Student: What surface does this minibinder cover on its target, a DUF5615 domain-containing protein from Cyanobacteriota?

The target sequence is MRILFDQGTPAPLRRSLTAHVVSTAYEQGWSTVTNGDLIRLAEQQGFELLITTDTNLRYQQNLQERTIAILVLSTTSWPRIRAAADQVVEVVADLSAGDYCELRIP

The starting binder is NNLLSGKPLAEMTKRERIELAFDDALEDFLWAFNFNFGMLKKSKSDKKRKKIIAEIKAVAKVARKRFAKVPKKAQ

Computed backbone of the complex, before any changes:
Amino acid sequence: MRILFDQGTPAPLRRSLTAHVVSTAYEQGWSTVTNGDLIRLAEQQGFELLITTDTNLRYQQNLQERTIAILVLSTTSWPRIRAAADQVVEVVADLSAGDYCELRIP
Amino acid sequence: NNLLSGKPLAEMTKRERIELAFDDALEDFLWAFNFNFGMLKKSKSDKKRKKIIAEIKAVAKVARKRFAKVPKKAQ
């Protein structure tokens, strides 16, 4: 899958996602892009999954009829996300187009 | 991540495995520190700033443990 990380998603998480093609918003030149615009740009550029740590995303965006899958991580804490990286890998493997998933990181 | 990311450990020399462990621990620390320090600079709320400082301390604690586990040369 072509995966995009937003600015709050730890870039080192890509070391656990080597079966995929991972890009960050920084690498795309999208560091200042808002959530709504980020989703639109990601779809336009052919990204299949957005991984984000913005837990308010569902309140700020209509997610119906989108083709990009969205995975929300419940924290920006890299140590906590790193400890759960295997669970992130499993969830990513089960996502389909247009899916919306919130993953609680302990 | 460095060019050794994703490479099987069995294909690495001992030196390469030590360098990978060090580089990964350093990358993890630097990303988490830079992100949280940037958030601290932007925060207006005493409550949010306190949480961010606690996260920086947690990041540092994890990094210290990881650097202590990195093999030196052979032993």

Tutor: It covers two stretches of target loop and helix, around Gly8 to Arg15 and Thr76 to Arg82, which offer proline rings, a tryptophan and positively charged arginines. Every structure here, and every gain, loss or tie, is computed rather than measured. Each trial mutates the best binder so far, called the reference.

Student: In the binder's first helix, Asp24 rests against target Arg15 and forms a salt bridge with it. Is predicted binding stronger or weaker with Asp24Asn?

Tutor: Much stronger, and this becomes the reference. The neutral Asn24 still touches target Arg15 without the salt bridge, while binder Ala32 gains contact with target Trp78. The helix may sit more snugly, though the contacts don't fully explain so large a gain.

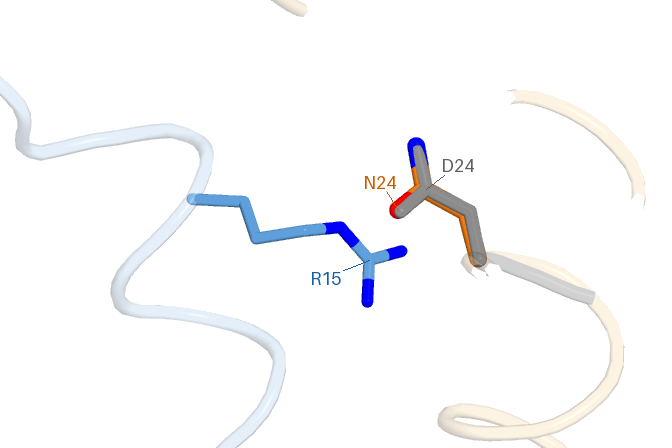
Asp24Asn beside target Arg15, with the old side chain gray, the new one orange and target residues blue. Dashes in these pictures mark polar contacts in a single prediction; a bond that most other predictions lack is treated as absent in the text.

Student: Val62, in the second helix, leans on target Pro79. What does Val62Ala do?

Tutor: It greatly weakens predicted binding. Ala62 has no stable contact with the target, probably because a lone methyl group falls short of the proline ring.

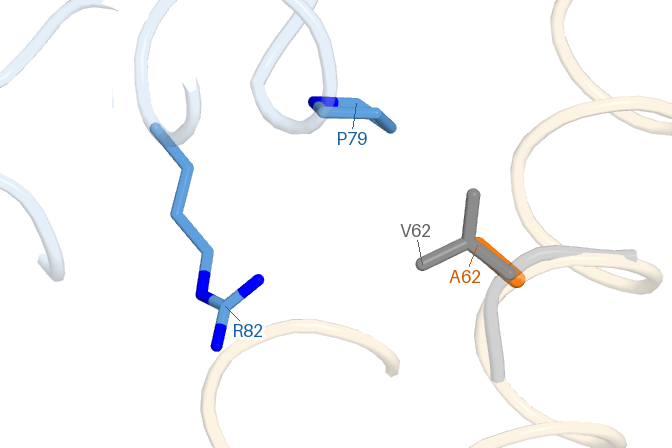
Val62Ala with target Pro79 and Arg82.

Student: Binder Ala32 touches target Trp78, Glu55 hydrogen-bonds to target Ser77, and Arg66 lies near target Arg15 and Arg82. Are Ala32Met, Glu55Ser and Arg66Trp together predicted to strengthen or weaken binding?

Tutor: To weaken it sharply. Met32 reaches target Trp78 and Pro79, but Ser55 and Trp66 make no lasting contact, and binder Val59 loses that proline. The losses may outweigh the added packing, but no single mutation can be blamed.

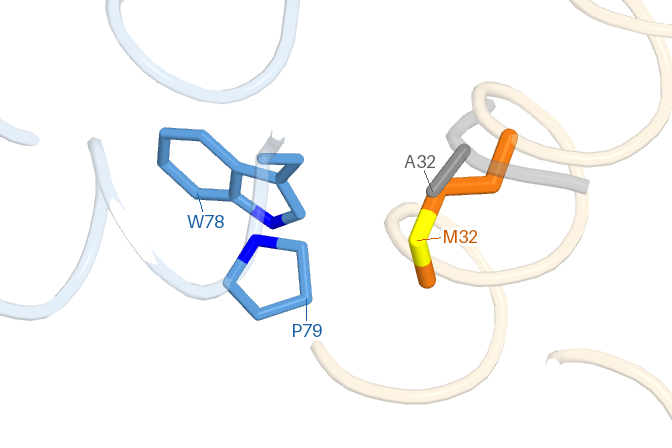
Ala32Met with target Trp78 and Pro79.

Student: Asn1, in the binder's opening loop, touches target Arg15. Stronger or weaker with Asn1Gln?

Tutor: Neither; predicted binding is about equal, so the reference keeps Asn1. Gln1 lets go of the arginine, suggesting that this contact matters little.

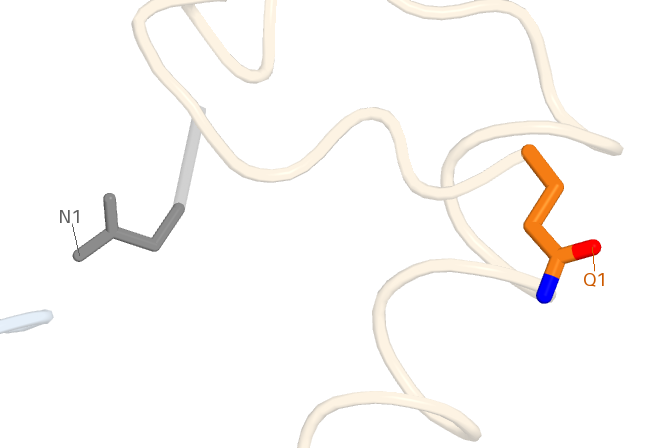
Asn1Gln, with the old binder laid onto the new pose and no target residue near enough to draw.

Student: Arg66, in the second helix, puts positive charge near target Arg15 and Arg82. What does Arg66Gln do?

Tutor: It weakens predicted binding. Gln66 and Val62 both settle against target Arg82, but binder Glu27 loses target Pro12, and Asp28 loses its hydrogen bond to target Trp78. Any relief from repulsion seems to be outweighed by losses along the first helix.

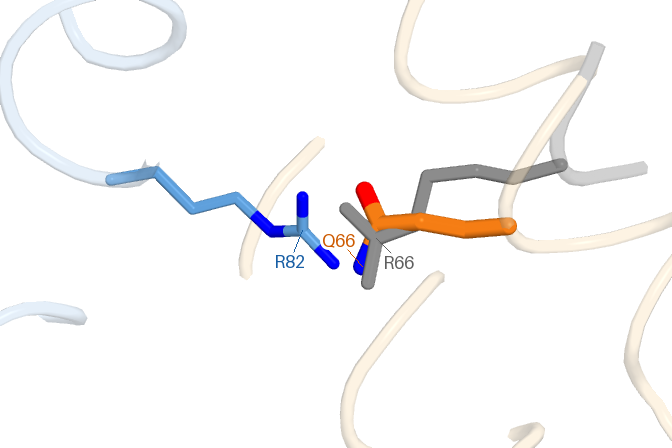
Arg66Gln with target Arg82.

Student: Binder Leu3 is a loop residue with no regular target contact, Asn24 touches target Arg15, and Arg66 faces both target arginines. Should Leu3Ser, Asn24Gln and Arg66Ala strengthen or weaken binding?

Tutor: They are predicted to weaken it greatly. Gln24 still meets target Arg15, but Ala66 has no partner and Ala32 leaves target Trp78. Looser packing may contribute, though the mutations' effects can't be separated.

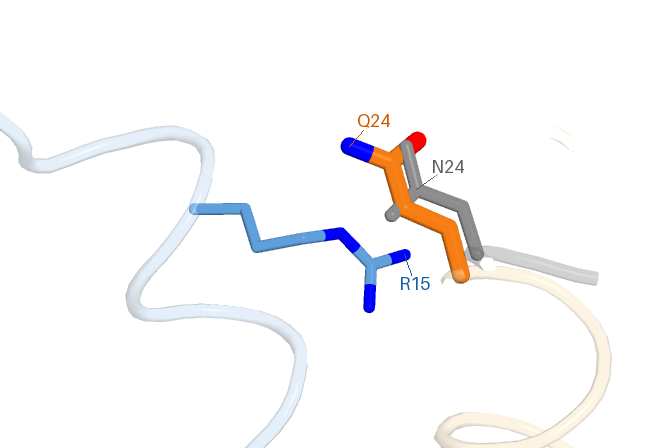
Asn24Gln with target Arg15.

Student: Next, Leu3Ser in that loop comes with Glu27Ser and Val59Asn. Glu27 lies against target Pro12 and forms a salt bridge with target Arg15, while Val59 touches target Pro79. Stronger or weaker?

Tutor: Far weaker in the prediction, with no reliable placement of the binder from which to read contacts. Small polar side chains plausibly cover the two prolines poorly.

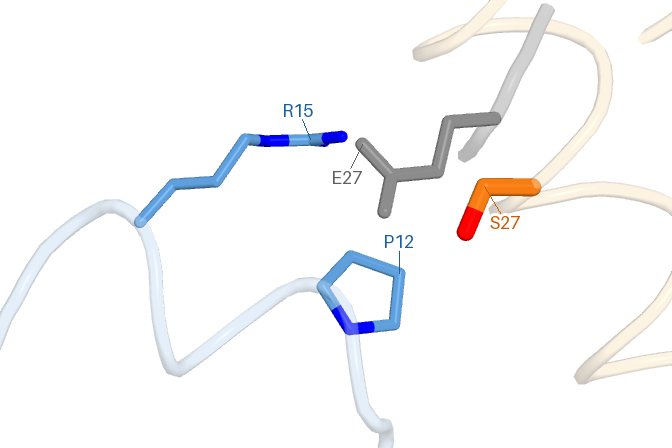
Glu27Ser with target Pro12 and Arg15.

Student: What do Asn24Asp, Glu27Phe and Arg66Val do? All three old residues lie near target Arg15, with Glu27 supplying a salt bridge.

Tutor: They severely weaken predicted binding and leave the binder's position uncertain. Restoring Asp24 undoes the earlier gain, which probably accounts for some of the drop.

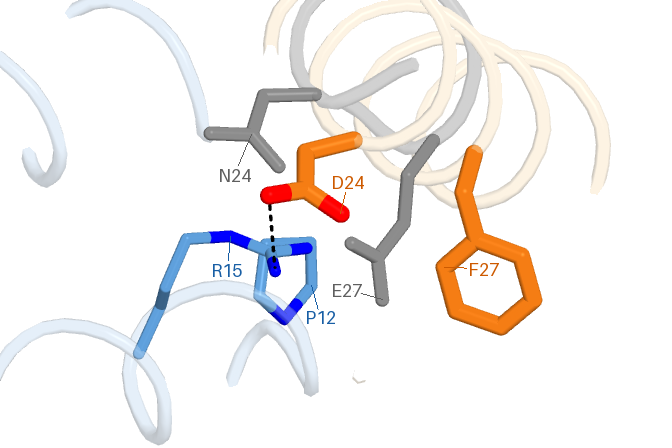
Asn24Asp and Glu27Phe with target Pro12 and Arg15.

Student: Asp28, in the first helix, pairs with the charge of target Arg15 and both touches and hydrogen-bonds to target Trp78. Is Asp28Ile predicted to strengthen or weaken binding?

Tutor: To weaken it drastically, and no dependable binding arrangement emerges. Isoleucine's side chain can form neither a salt bridge nor a hydrogen bond, which is the likely reason.

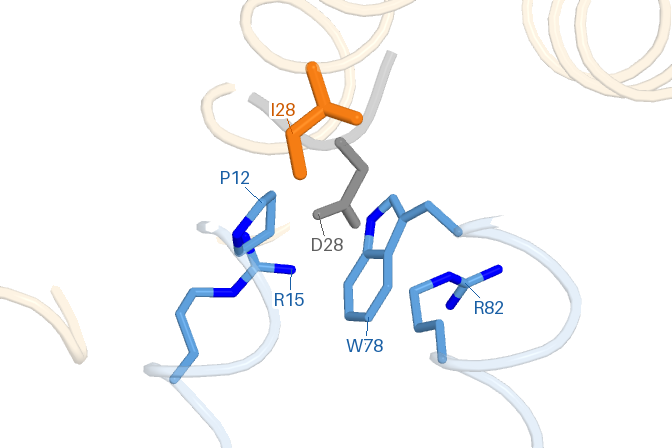
Asp28Ile overlaid on the reference pose, with target Pro12, Arg15, Trp78 and Arg82.

Student: Arg66Lys keeps the positive charge that sits near target Arg15 and Arg82. Stronger or weaker?

Tutor: Much weaker, as modelled. Lys66 remains near the like charge of target Arg82, and binder Ala32 loses target Trp78. Repulsion presumably persists while packing suffers, but the contacts hardly explain a drop this large.

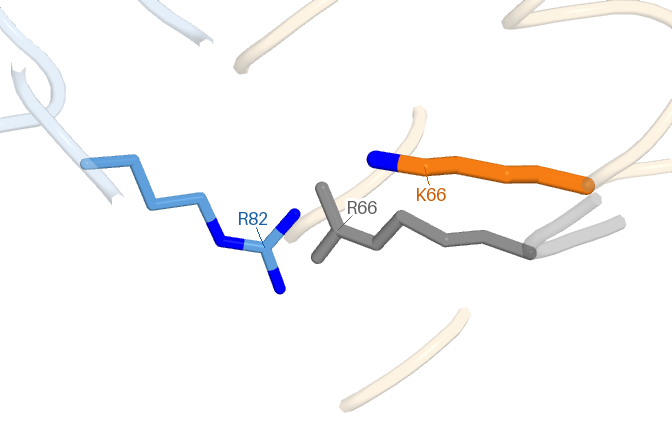
Arg66Lys with target Arg82.

Student: Binder Asp28 holds target Arg15 and Trp78, Phe35 covers target Gly8 and Thr76, and Glu55 bonds to target Ser77. What do Asp28Ser, Phe35Asn and Glu55Asp do?

Tutor: Predicted binding falls steeply, and the new contacts are too uncertain to describe. The binder gives up a charge, an aromatic ring and some reach, any of which could matter.

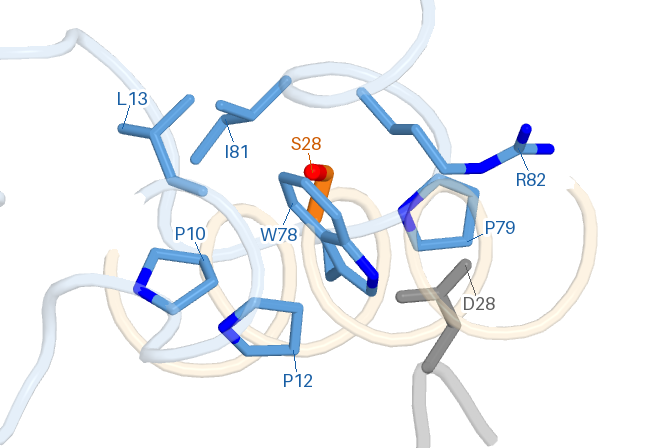
Asp28Ser overlaid on the reference pose, with target residues including Pro12, Trp78 and Arg82.

Student: Are Leu3Trp, Asn24Tyr and Asp28Gln expected to strengthen or weaken binding? Leu3 has no fixed partner, Asn24 and Asp28 share target Arg15, and Asp28 also holds target Trp78.

Tutor: They are expected to weaken it greatly, and the binder finds no convincing position. Losing the Asp28 charge is a plausible cause, given Asp28Ile, though the two bulky additions may contribute.

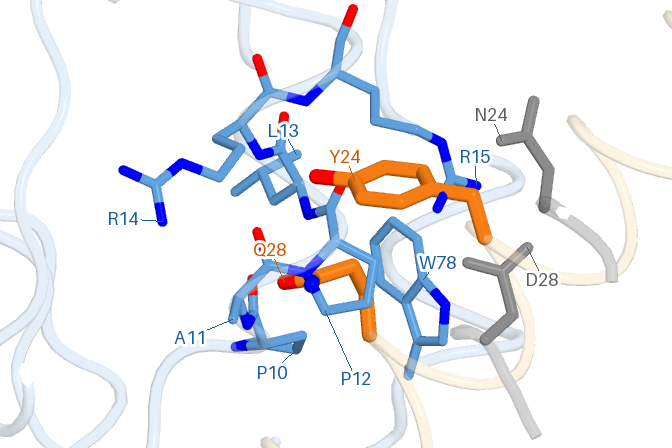
Asp28Gln and Asn24Tyr overlaid on the reference pose, with target residues including Pro12, Arg15 and Trp78.

Student: Glu27Trp replaces the acid that meets target Pro12 and Arg15. Stronger or weaker?

Tutor: Far weaker by prediction, without a trustworthy model of the complex. The large, uncharged indole may fit poorly between the proline and the arginine.

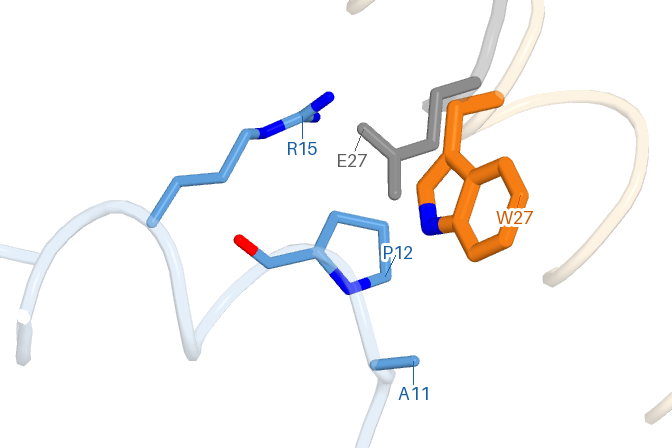
Glu27Trp with target Ala11, Pro12 and Arg15.

Student: Ala58, in the second helix, makes no consistent target contact. What does Ala58Leu do?

Tutor: It strengthens predicted binding and joins Asp24Asn in the reference. Leu58 reaches target Pro79, probably extending the nonpolar cover that binder Val59 and Val62 give that ring.

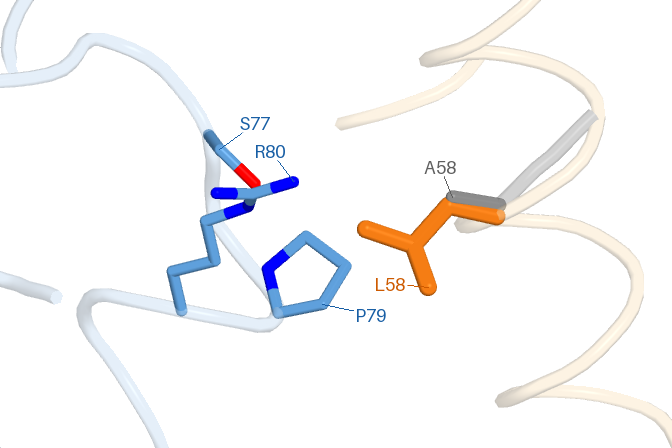
Ala58Leu with target Ser77, Pro79 and Arg80.

Student: Binder Glu27 meets target Pro12 and Arg15, Ser43 sits in a loop without a target partner, and Arg66 now touches target Arg82. Should Glu27Asp, Ser43Ala and Arg66Lys strengthen or weaken binding?

Tutor: The prediction is much weaker binding. Asp27 keeps the salt bridge but loses the proline, Ala43 stays unengaged, and Lys66 lies near target Arg82. The lysine is a reasonable suspect, since it also fares badly alone.

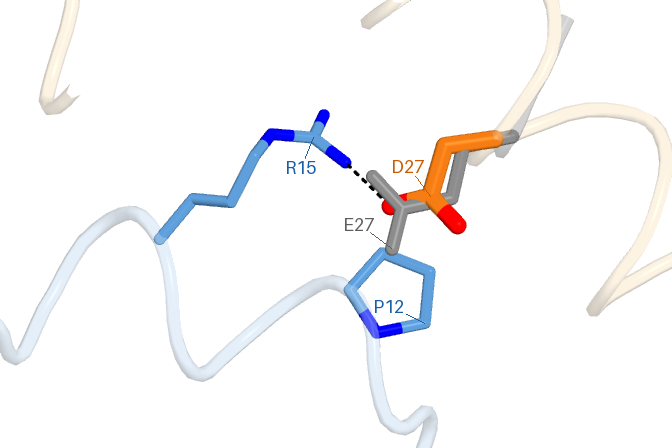
Glu27Asp with target Pro12 and Arg15.

Student: The binder's own Arg15, in the first helix, and Pro71, in the second, have no sustained target contact, while Arg66 rests on target Arg82. Stronger or weaker with Arg15Lys, Arg66Asp and Pro71Ser?

Tutor: Predicted binding is stronger, and all three enter the reference. Asp66 forms a salt bridge with target Arg82, while Lys15 and Ser71 stay off the interface. Turning repulsion into attraction is the likeliest explanation, although no variant isolates it.

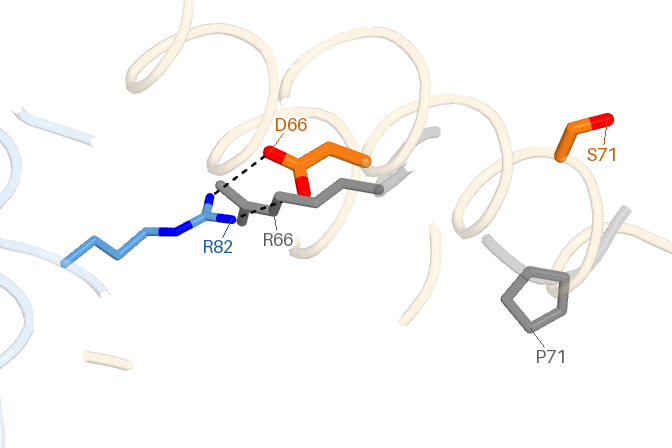
Arg66Asp and Pro71Ser with target Arg82.

Student: Binder Glu27 still touches target Pro12 and pairs with target Arg15. What does Glu27His do?

Tutor: It weakens predicted binding. His27 lies against target Ala11 and Pro12 without the salt bridge. Binder Asp28 also gains that proline, but Trp31 loses target Trp78. A ring in place of the acid may disturb the neighboring packing.

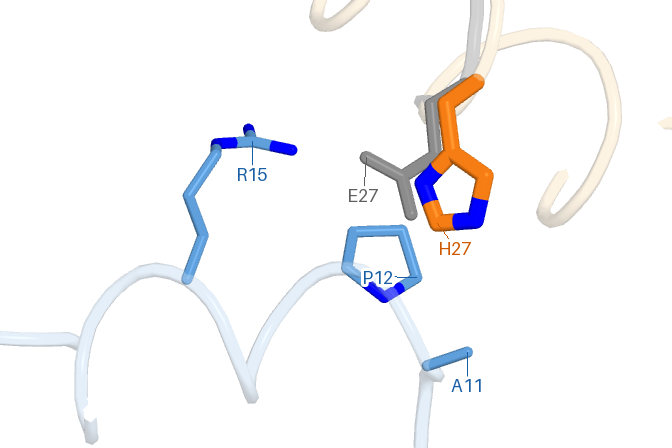
Glu27His with target Ala11, Pro12 and Arg15.

Student: Binder Asp28 now holds target Arg15, Arg82 and Trp78, Trp31 spans target Gly8 through Pro12 plus Trp78, and Asp66 pairs with target Arg82. Are Asp28Met, Trp31Gln and Asp66Glu predicted to strengthen or weaken binding?

Tutor: To weaken it heavily, leaving the binder's placement unresolved. Removing both the central acid and the broad aromatic surface probably strips the core of the interface. The effect of Asp66Glu alone is unknown.

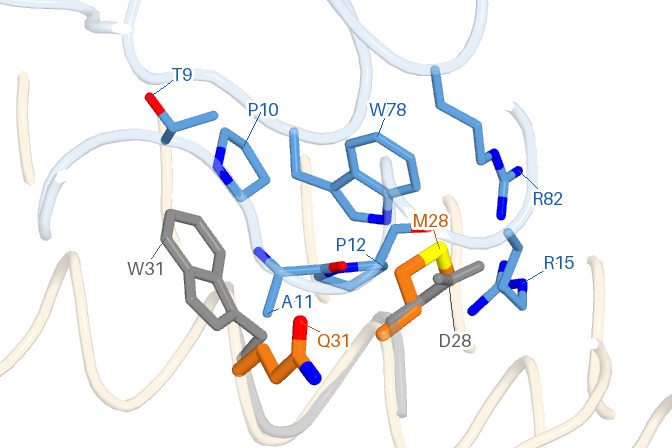
Trp31Gln and Asp28Met overlaid on the reference pose, with target residues including Pro12, Arg15, Trp78 and Arg82.

Student: Glu27Asp, by itself, shortens the acid that meets target Pro12 and Arg15. Stronger or weaker?

Tutor: Neither; computed binding is about equal, and Glu27 stays. Asp27 only grazes the proline and makes no salt bridge, so that bridge seems dispensable here. The trouble with histidine and tryptophan may lie instead in their bulk or lack of negative charge.

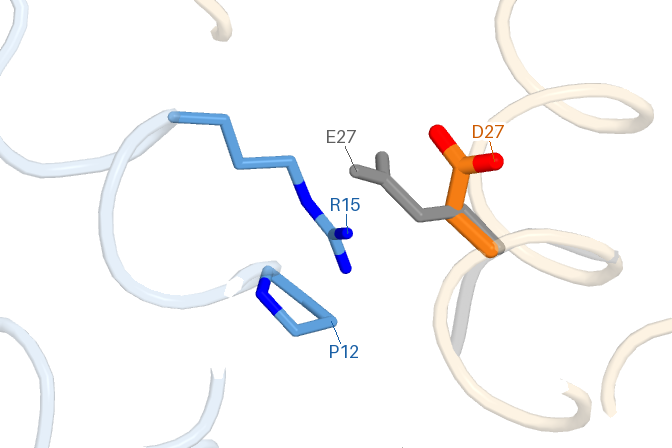
Glu27Asp with target Pro12 and Arg15.

Student: Which design ranks best overall?

Tutor: The one carrying Arg15Lys, Asp24Asn, Ala58Leu, Arg66Asp and Pro71Ser, which is predicted to bind far better than the start.

Its sequence is NNLLSGKPLAEMTKKERIELAFDNALEDFLWAFNFNFGMLKKSKSDKKRKKIIAEIKLVAKVARKDFAKVSKKAQ

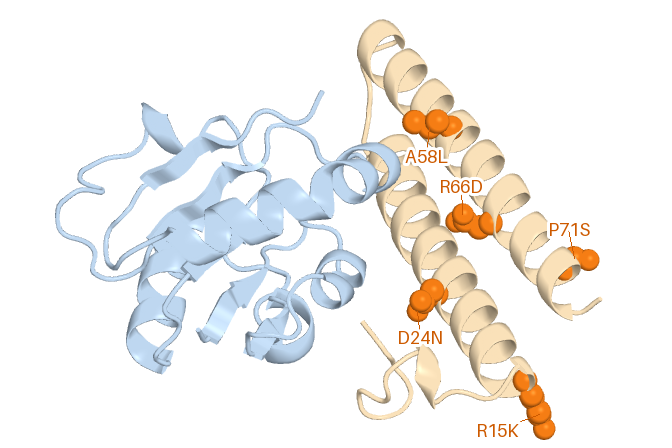
The whole final complex, with the target pale blue, the binder pale orange and side chains that differ from the start as orange spheres.

Student: So what does this target want from a binder?

Tutor: The predictions favor nonpolar cover for its prolines and tryptophan, with well-placed acids facing its arginines. On the first helix, that means Asp28 engaging target Arg15, Trp78 and Arg82, neutral Asn over Asp at position 24, and Glu or Asp at 27. Ala32 touches target Trp78, and the aromatic Trp31 and Phe35 cover the target's loops, although none of these three is varied alone.

On the second helix, they favor Leu58, Val59 and Val62 around target Pro79, with the clearest evidence at 58 and 62. Glu55 bonding to target Ser77 and Asp66 pairing with target Arg82 are supported only by combined mutations.

They disfavor replacing Asp28, shrinking Val62, putting a ring at 27, or using Lys or Gln at 66.